# Reading an antibody interface with the antitoxin VbhA domain

The starting design is an antibody Fv, made of a VH and a VL chain, set against an antitoxin VbhA domain-containing protein from Micrococcales.

Target sequence: MTGNSQQPAADVAARRRIVEEAVHSSELEGLAVSSETLQDAEEYINGEIDAHELVTRTRARHGLD

Starting design: VH: QVQLVQSGAEVKKPGSSVKVSCKASGGSITSQLISWVRQAPGQGLEWMGWITLLFGRTNYAQKFQGRVIITADESSNTAYMELNSLKSEDTAVYYCAKKKNYSRSSSSDSPSRTLDIWGQGTMVTVSS VL: DIVLTQTPLSLPVSLGDQASISCRSSQSLLQSNGNTNLHWYLQKPGQSPKLLIYKVSNRFSGVPDRFSGSGSGTDFTLKISRVEAEDLGVYFCSQATSNVIYTFGAGTKLELK

In silico complex, binder last:
Amino acid sequence: MTGNSQQPAADVAARRRIVEEAVHSSELEGLAVSSETLQDAEEYINGEIDAHELVTRTRARHGLD
Amino acid sequence: QVQLVQSGAEVKKPGSSVKVSCKASGGSITSQLISWVRQAPGQGLEWMGWITLLFGRTNYAQKFQGRVIITADESSNTAYMELNSLKSEDTAVYYCAKKKNYSRSSSSDSPSRTLDIWGQGTMVTVSS
Amino acid sequence: DIVLTQTPLSLPVSLGDQASISCRSSQSLLQSNGNTNLHWYLQKPGQSPKLLIYKVSNRFSGVPDRFSGSGSGTDFTLKISRVEAEDLGVYFCSQATSNVIYTFGAGTKLELK
């Protein structure tokens, strides 16, 4: 993804909060979150990928359910 | 704080398909687990399936496996439920629903596997 | 699949009565982590269901203390100590014990005599 190698600190904090809440909610439902998914989520947090790319990677990792 | 708003009522013929939308406001759908539940007139609640968009997973009730497709679009903040090969028995109100988000600092007694926030429902009528 | 059986299916009451609704599961809902994800919802006519009780006995936010839940294993009960007009509607129990698969009881209609 072009043009998104730097994120303002406030955006990174907001994205981290979203990811942490999603992980916690999933754990409450009994769903394990893989280390590979967490690594993609870190790229999203740091602005290296956007939400669309994160979703695309996680869907590809799990295939069609 | 999160609200789920669904698309309007639909009238369908047997053998066709329906796709119901569920738009989230007050929060991103990317971080949510969204369930779909239906209710035939005068009947009980029937869970159809869920999607977790962030983690790329879906799960369908066995009864609907092969006929239901649950998807989401992060750019429009909307989840979808598509039901194919409609029969008159599919006449029902279709709901999207989710668990309220709880922080890790909440008590260990936080709700789990509950449906706390519900859309308003979408009536789908299947008639010849 | 786990089947939830509610009794009675219809419960006529007068306002001020105590009401009791049973939910029986075809197999134990006790999970290995000690949780029992047995919940109760109320649906009023023309409305979406609303969560009342989660994990057997915990009242959801804003739910009056006249509602209480109890039970374990396969047998669960919802009680209303003094029925008010706003309590009328259909009550459902639900479970999500394994694989995050939700099932619901058929419902108990609480209605005036």

Residues are numbered sequentially along each chain, not by an antibody convention. Every structure and outcome here is a computed prediction, untested by experiment.

CDR-H2 lies across the target's helices, with VH Leu54 against target Leu54 and VH Phe55 against target Ala22, Val23 and Thr37. VH Trp50 touches target Leu31 in a neighbouring loop. Around target Glu29 gather VH Leu33, Lys99 and Arg113, along with VL Val100 and Tyr102.

Each mutant is compared with the template, meaning the best design so far.

## 1. VH Ser31 to Glu

Ser31, in CDR-H1, rests against target Ala22. What does a longer, acidic side chain do here?

Result: Predicted affinity falls, and the template stays. No reliable pose emerges, but the added bulk and the nearby negative charge of target Glu21 are plausible causes.

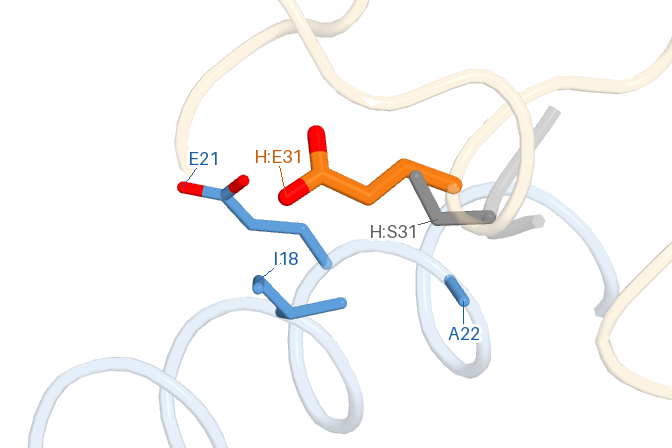
VH Ser31 to Glu beside target Ile18, Glu21 and Ala22, with the old side chain gray, the new one orange and target residues blue. Dashes in these pictures mark polar contacts in a single prediction; only those that persist from model to model count as bonds in the text.

## 2. VH Gly56 to Asp

Gly56, in CDR-H2, only grazes target Thr58, Arg59 and His62. How does an aspartate fare near that arginine?

Result: The mutant ranks lower and is dropped. Its placement is uncertain. Any attraction to target Arg59 may be outweighed by the loss of glycine's compactness or backbone freedom.

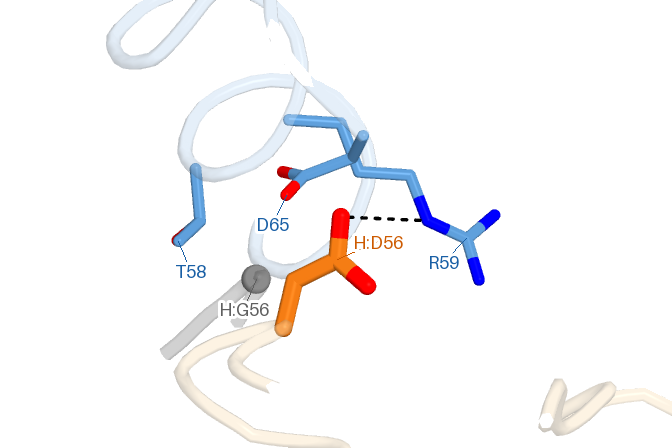
VH Gly56 to Asp, with target Thr58, Arg59 and Asp65.

## 3. VH Gly56 to Leu

Leucine offers a hydrophobic side chain where the same glycine skims target Thr58, Arg59 and His62. Does the change of chemistry matter?

Result: This too is a poorer predicted binder, with no dependable pose, so Gly56 stays. When acidic and hydrophobic replacements both lose, limited room or backbone geometry is the likelier explanation.

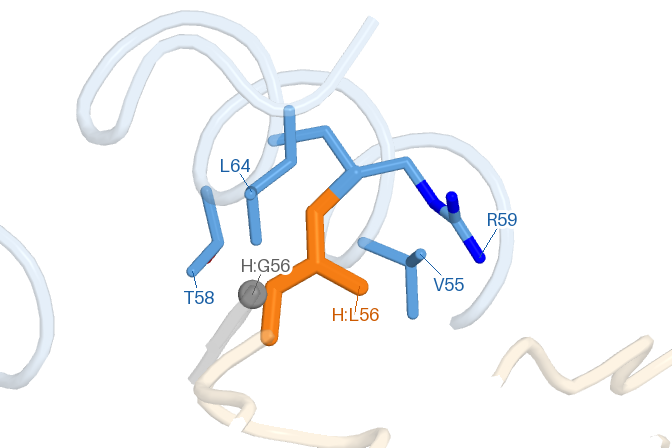
VH Gly56 to Leu, with target Val55, Thr58, Arg59 and Leu64.

## 4. VL Val100 to Phe

Val100, in CDR-L3, leans on target Glu29. What happens when an aromatic ring takes its place?

Result: Predicted affinity is about the same, and the template is unchanged. The ring reaches target Gly30 and Leu31 as well as Glu29, so touching more of the target does not necessarily bring a gain.

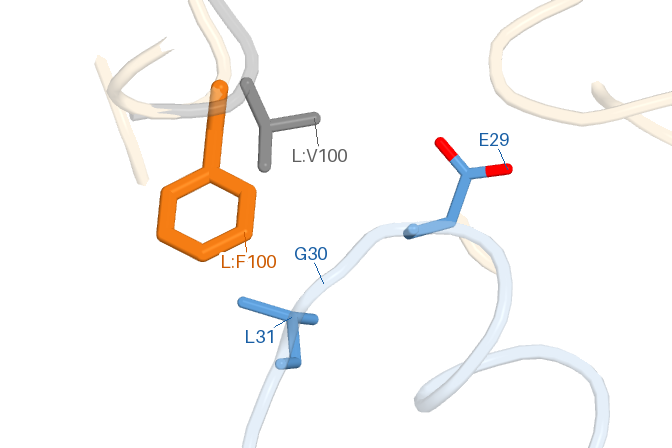
VL Val100 to Phe, with target Glu29, Gly30 and Leu31.

## 5. VL Val100 to Ala

Now the valine against target Glu29 shrinks to alanine. How does the interface respond?

Result: The mutant ranks higher and becomes the template. Ala100 still touches target Glu29, and VH Arg113 gains a hydrogen bond to the backbone of target Leu28. The neighbouring loops may settle differently, though size alone cannot explain this, since phenylalanine is tolerated.

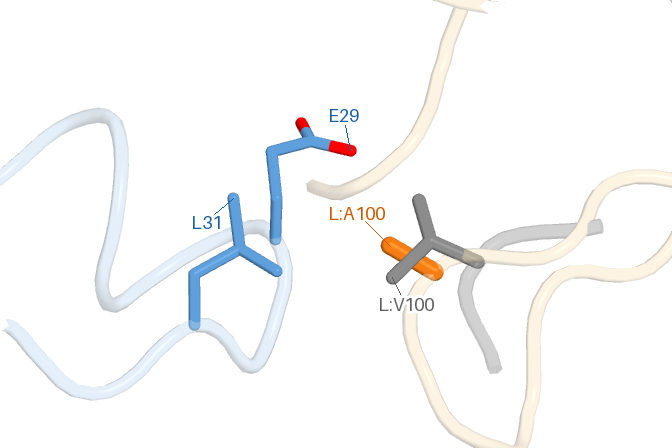
VL Val100 to Ala, with target Glu29 and Leu31.

## 6. VH Leu33 to Lys

Leu33, in CDR-H1, also lies against target Glu29. What comes of putting a positive charge beside that glutamate?

Result: Predicted binding is far weaker, and Leu33 is retained. The complex has no trustworthy pose. Leucine probably supplies close hydrophobic packing, and a lysine confined here may lose its surrounding water without finding a good salt bridge.

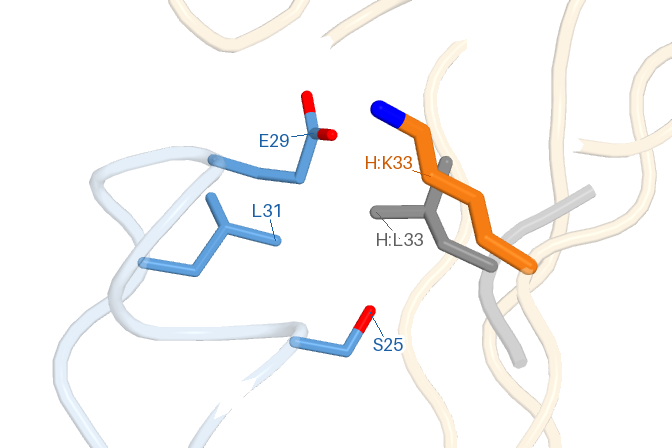
VH Leu33 to Lys, with target Ser25, Glu29 and Leu31.

## 7. VH Leu53 to Thr

In the current template, Leu53 of CDR-H2 makes only glancing contact with target Val55. What does a smaller, more polar residue change?

Result: The mutation is expected to enhance affinity and is carried forward. Thr53 hardly meets the target either, but VH Thr30 now contacts target Ile18, VH Leu54 reaches target Tyr44, and VH Phe55 rests on target Thr58. The benefit seems indirect, perhaps through better seating of the loops.

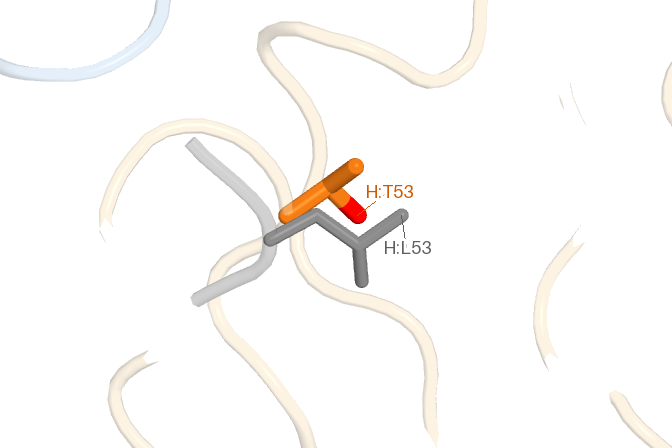
VH Leu53 to Thr, with no target residue near enough to be drawn.

## 8. VH Arg113 to Asp

Arg113, in CDR-H3, lies against target Glu29 and hydrogen-bonds to the backbone of target Leu28. What follows from reversing its charge?

Result: Predicted affinity falls sharply, and the mutant is discarded. No pose can be assigned with confidence. Aspartate cannot donate arginine's hydrogen bond and would probably repel target Glu29.

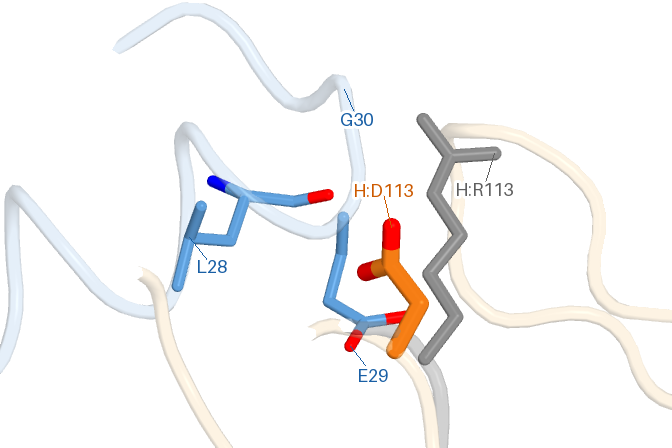
VH Arg113 to Asp laid onto the template's pose, with target Leu28, Glu29 and Gly30.

## 9. VH Leu33 to Met, VH Gly56 to Ala and VL Tyr102 to Asp

VH Leu33 touches target Glu29, VL Tyr102 hydrogen-bonds to it, and the backbone of VH Gly56 hydrogen-bonds to target Arg59. How do these mutations fare together?

Result: The mutant ranks far lower, and none is kept. The pose shifts. VH Met33 touches target Ser25, Ser26 and Glu29, VH Ala56 rests on target Arg59, and CDR-H1 loses its hold on target Ile18 and Glu21. VL Asp102 sits close to the like charge of target Glu29, a plausible penalty, although its share of the loss cannot be isolated.

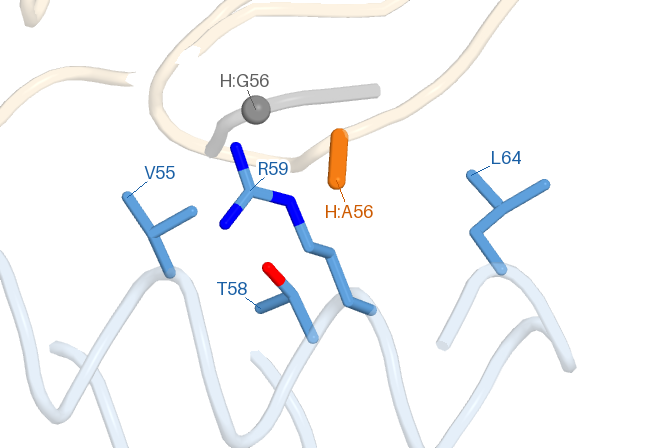
VH Gly56 to Ala, with target Val55, Thr58, Arg59 and Leu64.

## 10. VH Arg57 to Gln

Arg57, in CDR-H2, hydrogen-bonds to the backbone of target Ala32 and lies along target Thr58 and His62. What is the effect of a shorter, neutral hydrogen-bond donor?

Result: Predicted binding is weaker, so Arg57 stays. Gln57 keeps only the contact with target His62, and VH Phe55 exchanges target Thr58 for Val33. Glutamine probably lacks the reach to bridge to target Ala32.

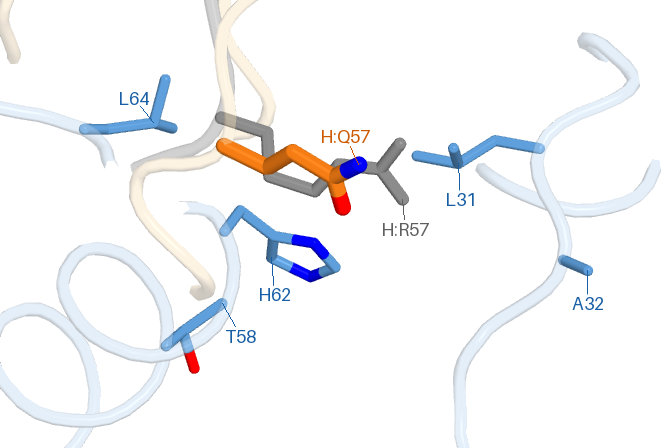
VH Arg57 to Gln, with target Leu31, Ala32, Thr58, His62 and Leu64.

## 11. VH Leu54 to Lys, VH Phe55 to Leu and VL Tyr102 to Glu

VH Leu54 nestles among target Ile18, Val19, Ala22, Tyr44 and Leu54. VH Phe55 covers target Ala22, Val23, Thr37 and Thr58, while VL Tyr102 hydrogen-bonds to target Glu29. What happens when all three change?

Result: This is a much poorer predicted binder, without a credible pose, and the template stands. A charge in a hydrophobic patch, a lost ring and an acid beside target Glu29 could each contribute.

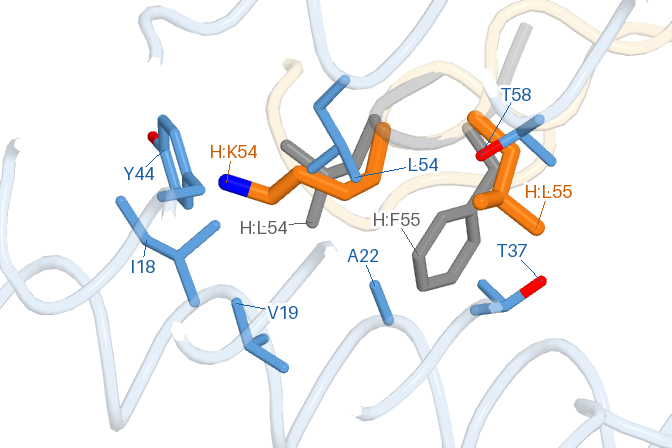
VH Leu54 to Lys and Phe55 to Leu laid onto the template's pose, with target Ile18, Val19, Ala22, Thr37, Tyr44, Leu54 and Thr58.

## 12. VH Ser31 to Tyr

Ser31 now touches target Ile18 and hydrogen-bonds to target Glu21. How does a hydroxyl carried on a large ring compare?

Result: The mutation is expected to reduce affinity greatly and is set aside. The pose is unresolved. Together with the glutamate mutant, this suggests little room between this position and the target helix.

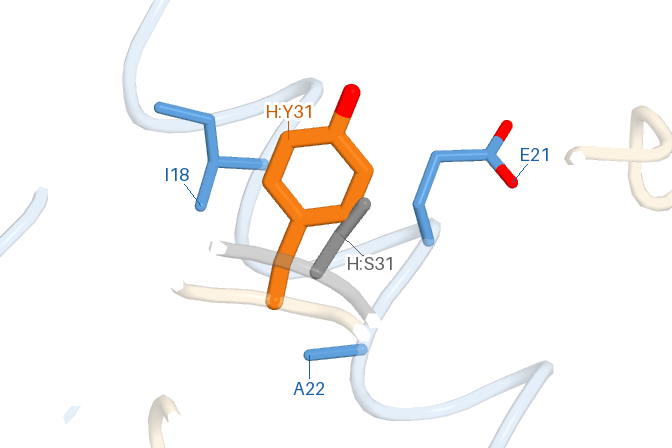
VH Ser31 to Tyr, with target Ile18, Glu21 and Ala22.

## 13. VH Phe55 to Tyr

The ring of Phe55 sits against target Ala22, Val23, Thr37 and Thr58. What difference does an added hydroxyl make?

Result: The mutant ranks far lower, leaving Phe55 in place. The antibody takes a different pose, in which Tyr55 touches target Glu20 and Val23 and hydrogen-bonds to the Glu20 backbone. The original site probably has no room or no partner for the hydroxyl.

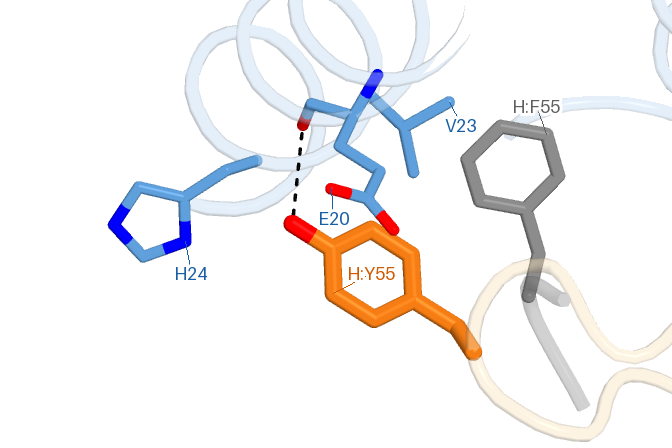
VH Phe55 to Tyr with the template laid onto the new pose, beside target Glu20, Val23 and His24.

## 14. VH Arg57 to Thr

Arg57 still links the backbone of target Ala32 with target Thr58 and His62. How does a short, branched side chain do here?

Result: Predicted affinity drops, and the template is unchanged. Thr57 touches only target His62, while VH Phe55 loses target Thr58 and VH Ser31 trades its hydrogen bond to target Glu21 for one to the Ile18 backbone. As with glutamine, lost reach is the likely cause.

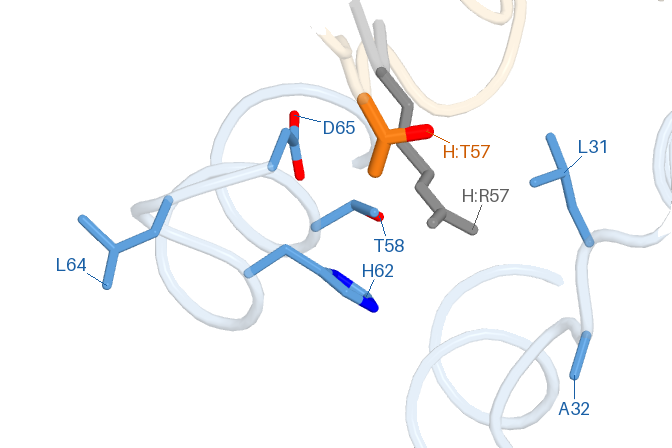
VH Arg57 to Thr, with target Leu31, Ala32, Thr58, His62, Leu64 and Asp65.

## 15. VH Lys99 to Arg

Lys99, in CDR-H3, rests on target Leu28. Does it matter which basic residue sits here?

Result: Predicted binding is stronger, and this mutant becomes the template. Arg99 touches the same leucine, so the contacts do not explain the gain. Its broad, flat guanidinium group might pack better or help support the loop.

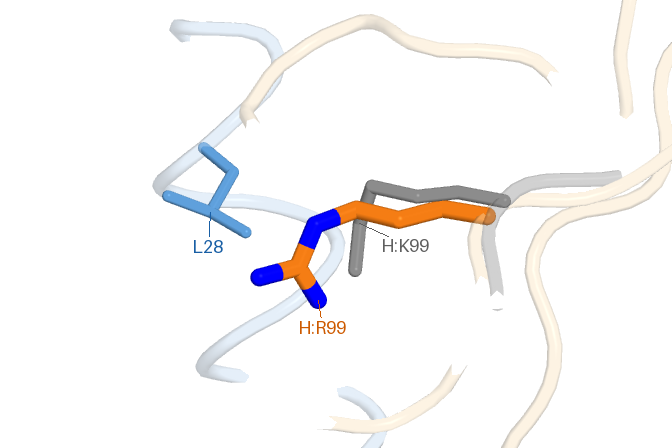
VH Lys99 to Arg, with target Leu28.

## 16. VH Arg57 to Gly

In this template, Arg57 touches target Leu31, His62 and Leu64 and still hydrogen-bonds to the target Ala32 backbone. What happens with no side chain at all?

Result: The mutant is a far poorer predicted binder and is dropped. No clear pose is found. Glutamine and threonine at least keep contact with target His62, whereas glycine gives up all side-chain packing and may loosen the loop.

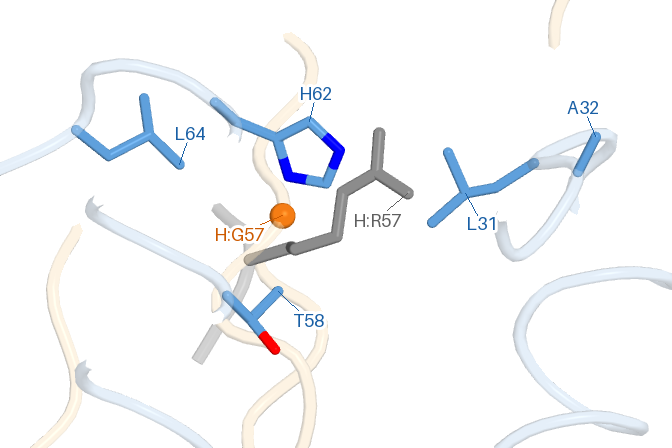
VH Arg57 to Gly, with target Leu31, Ala32, Thr58, His62 and Leu64.

## 17. VH Ser31 to Thr, VH Ser112 to Glu and VL Tyr102 to Lys

VH Ser31 touches and hydrogen-bonds to target Glu21, VH Ser112 just brushes target Leu28, and VL Tyr102 hydrogen-bonds to target Glu29. What does this combination do?

Result: Predicted affinity rises, and all three mutations enter the template. VH Thr31 fits against target Ile18, Glu21 and Ala22, with a backbone hydrogen bond to target Ser25. VL Lys102 forms a salt bridge with target Glu29, while VH Glu112 remains peripheral. VL Ala100 moves from target Glu29 to Leu31, and VH Thr30 loses target Ile18. The new packing and charge pairing are plausible contributors, but no single mutation can take the credit.

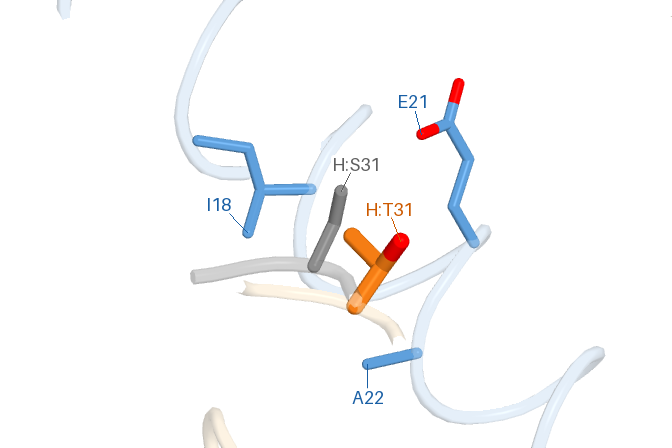
VH Ser31 to Thr, with target Ile18, Glu21 and Ala22.

## 18. VH Arg113 to Asp

Arg113 still lies against target Glu29, which now pairs with VL Lys102. How does the charge reversal play out in this setting?

Result: Once again the mutant ranks far lower and has no reliable pose, so Arg113 remains. The lysine evidently does not compensate for losing the arginine and placing an acid near target Glu29.

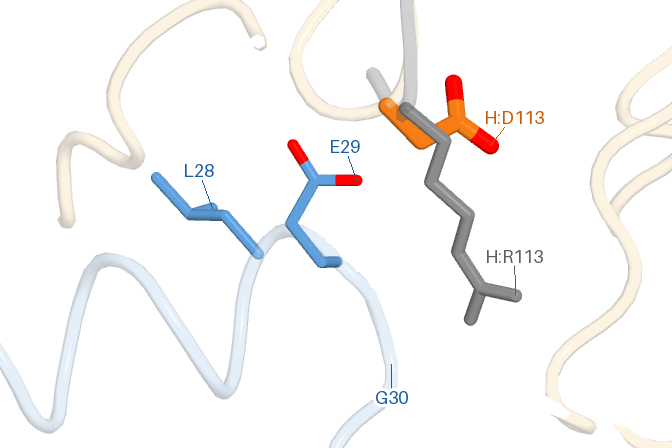
VH Arg113 to Asp laid onto the current template's pose, with target Leu28, Glu29 and Gly30.

## The final design

The best design is mutant 17, a far better predicted binder than the start, with a confidently modelled interface. It carries VH Ser31 to Thr, Leu53 to Thr, Lys99 to Arg and Ser112 to Glu, together with VL Val100 to Ala and Tyr102 to Lys.

Final design: VH: QVQLVQSGAEVKKPGSSVKVSCKASGGSITTQLISWVRQAPGQGLEWMGWITTLFGRTNYAQKFQGRVIITADESSNTAYMELNSLKSEDTAVYYCAKRKNYSRSSSSDSPERTLDIWGQGTMVTVSS VL: DIVLTQTPLSLPVSLGDQASISCRSSQSLLQSNGNTNLHWYLQKPGQSPKLLIYKVSNRFSGVPDRFSGSGSGTDFTLKISRVEAEDLGVYFCSQATSNAIKTFGAGTKLELK

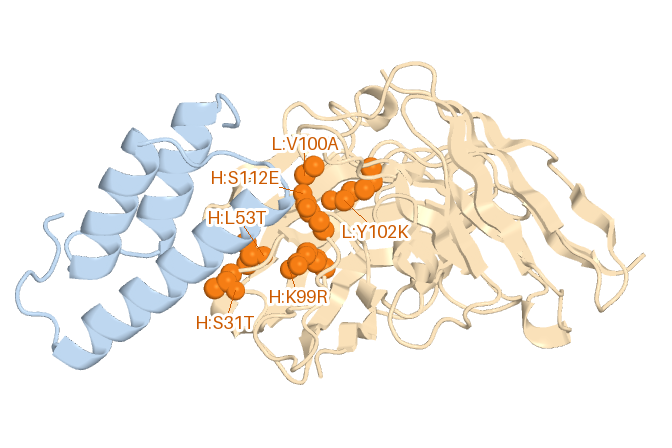
The whole final complex, with the target pale blue, the binder pale orange and side chains that differ from the start as orange spheres.

## What this target wants from a binder

On the helical face, the predictions favor hydrophobic packing from VH Leu54 and Phe55 against target Ile18, Val19, Ala22, Val23, Tyr44 and Leu54. Next to them, they favor glycine at VH 56 and a long arginine at VH 57, reaching both the target Ala32 backbone and His62. A small serine or threonine suits VH 31, and threonine is preferred to leucine at VH 53.

Around target Leu28, Glu29 and Leu31, they favor well-placed positive charge, with arginines at VH 99 and 113. Lysine at VL 102 fits this picture, though it is only tested in combination. VH Leu33, VH Trp50 and a small VL Ala100 provide the surrounding packing.

The predictions argue against acids near target Glu29, lysine at VH 33, glutamate or tyrosine at VH 31, a hydroxyl on the VH Phe55 ring, added bulk at VH 56 and shorter side chains at VH 57.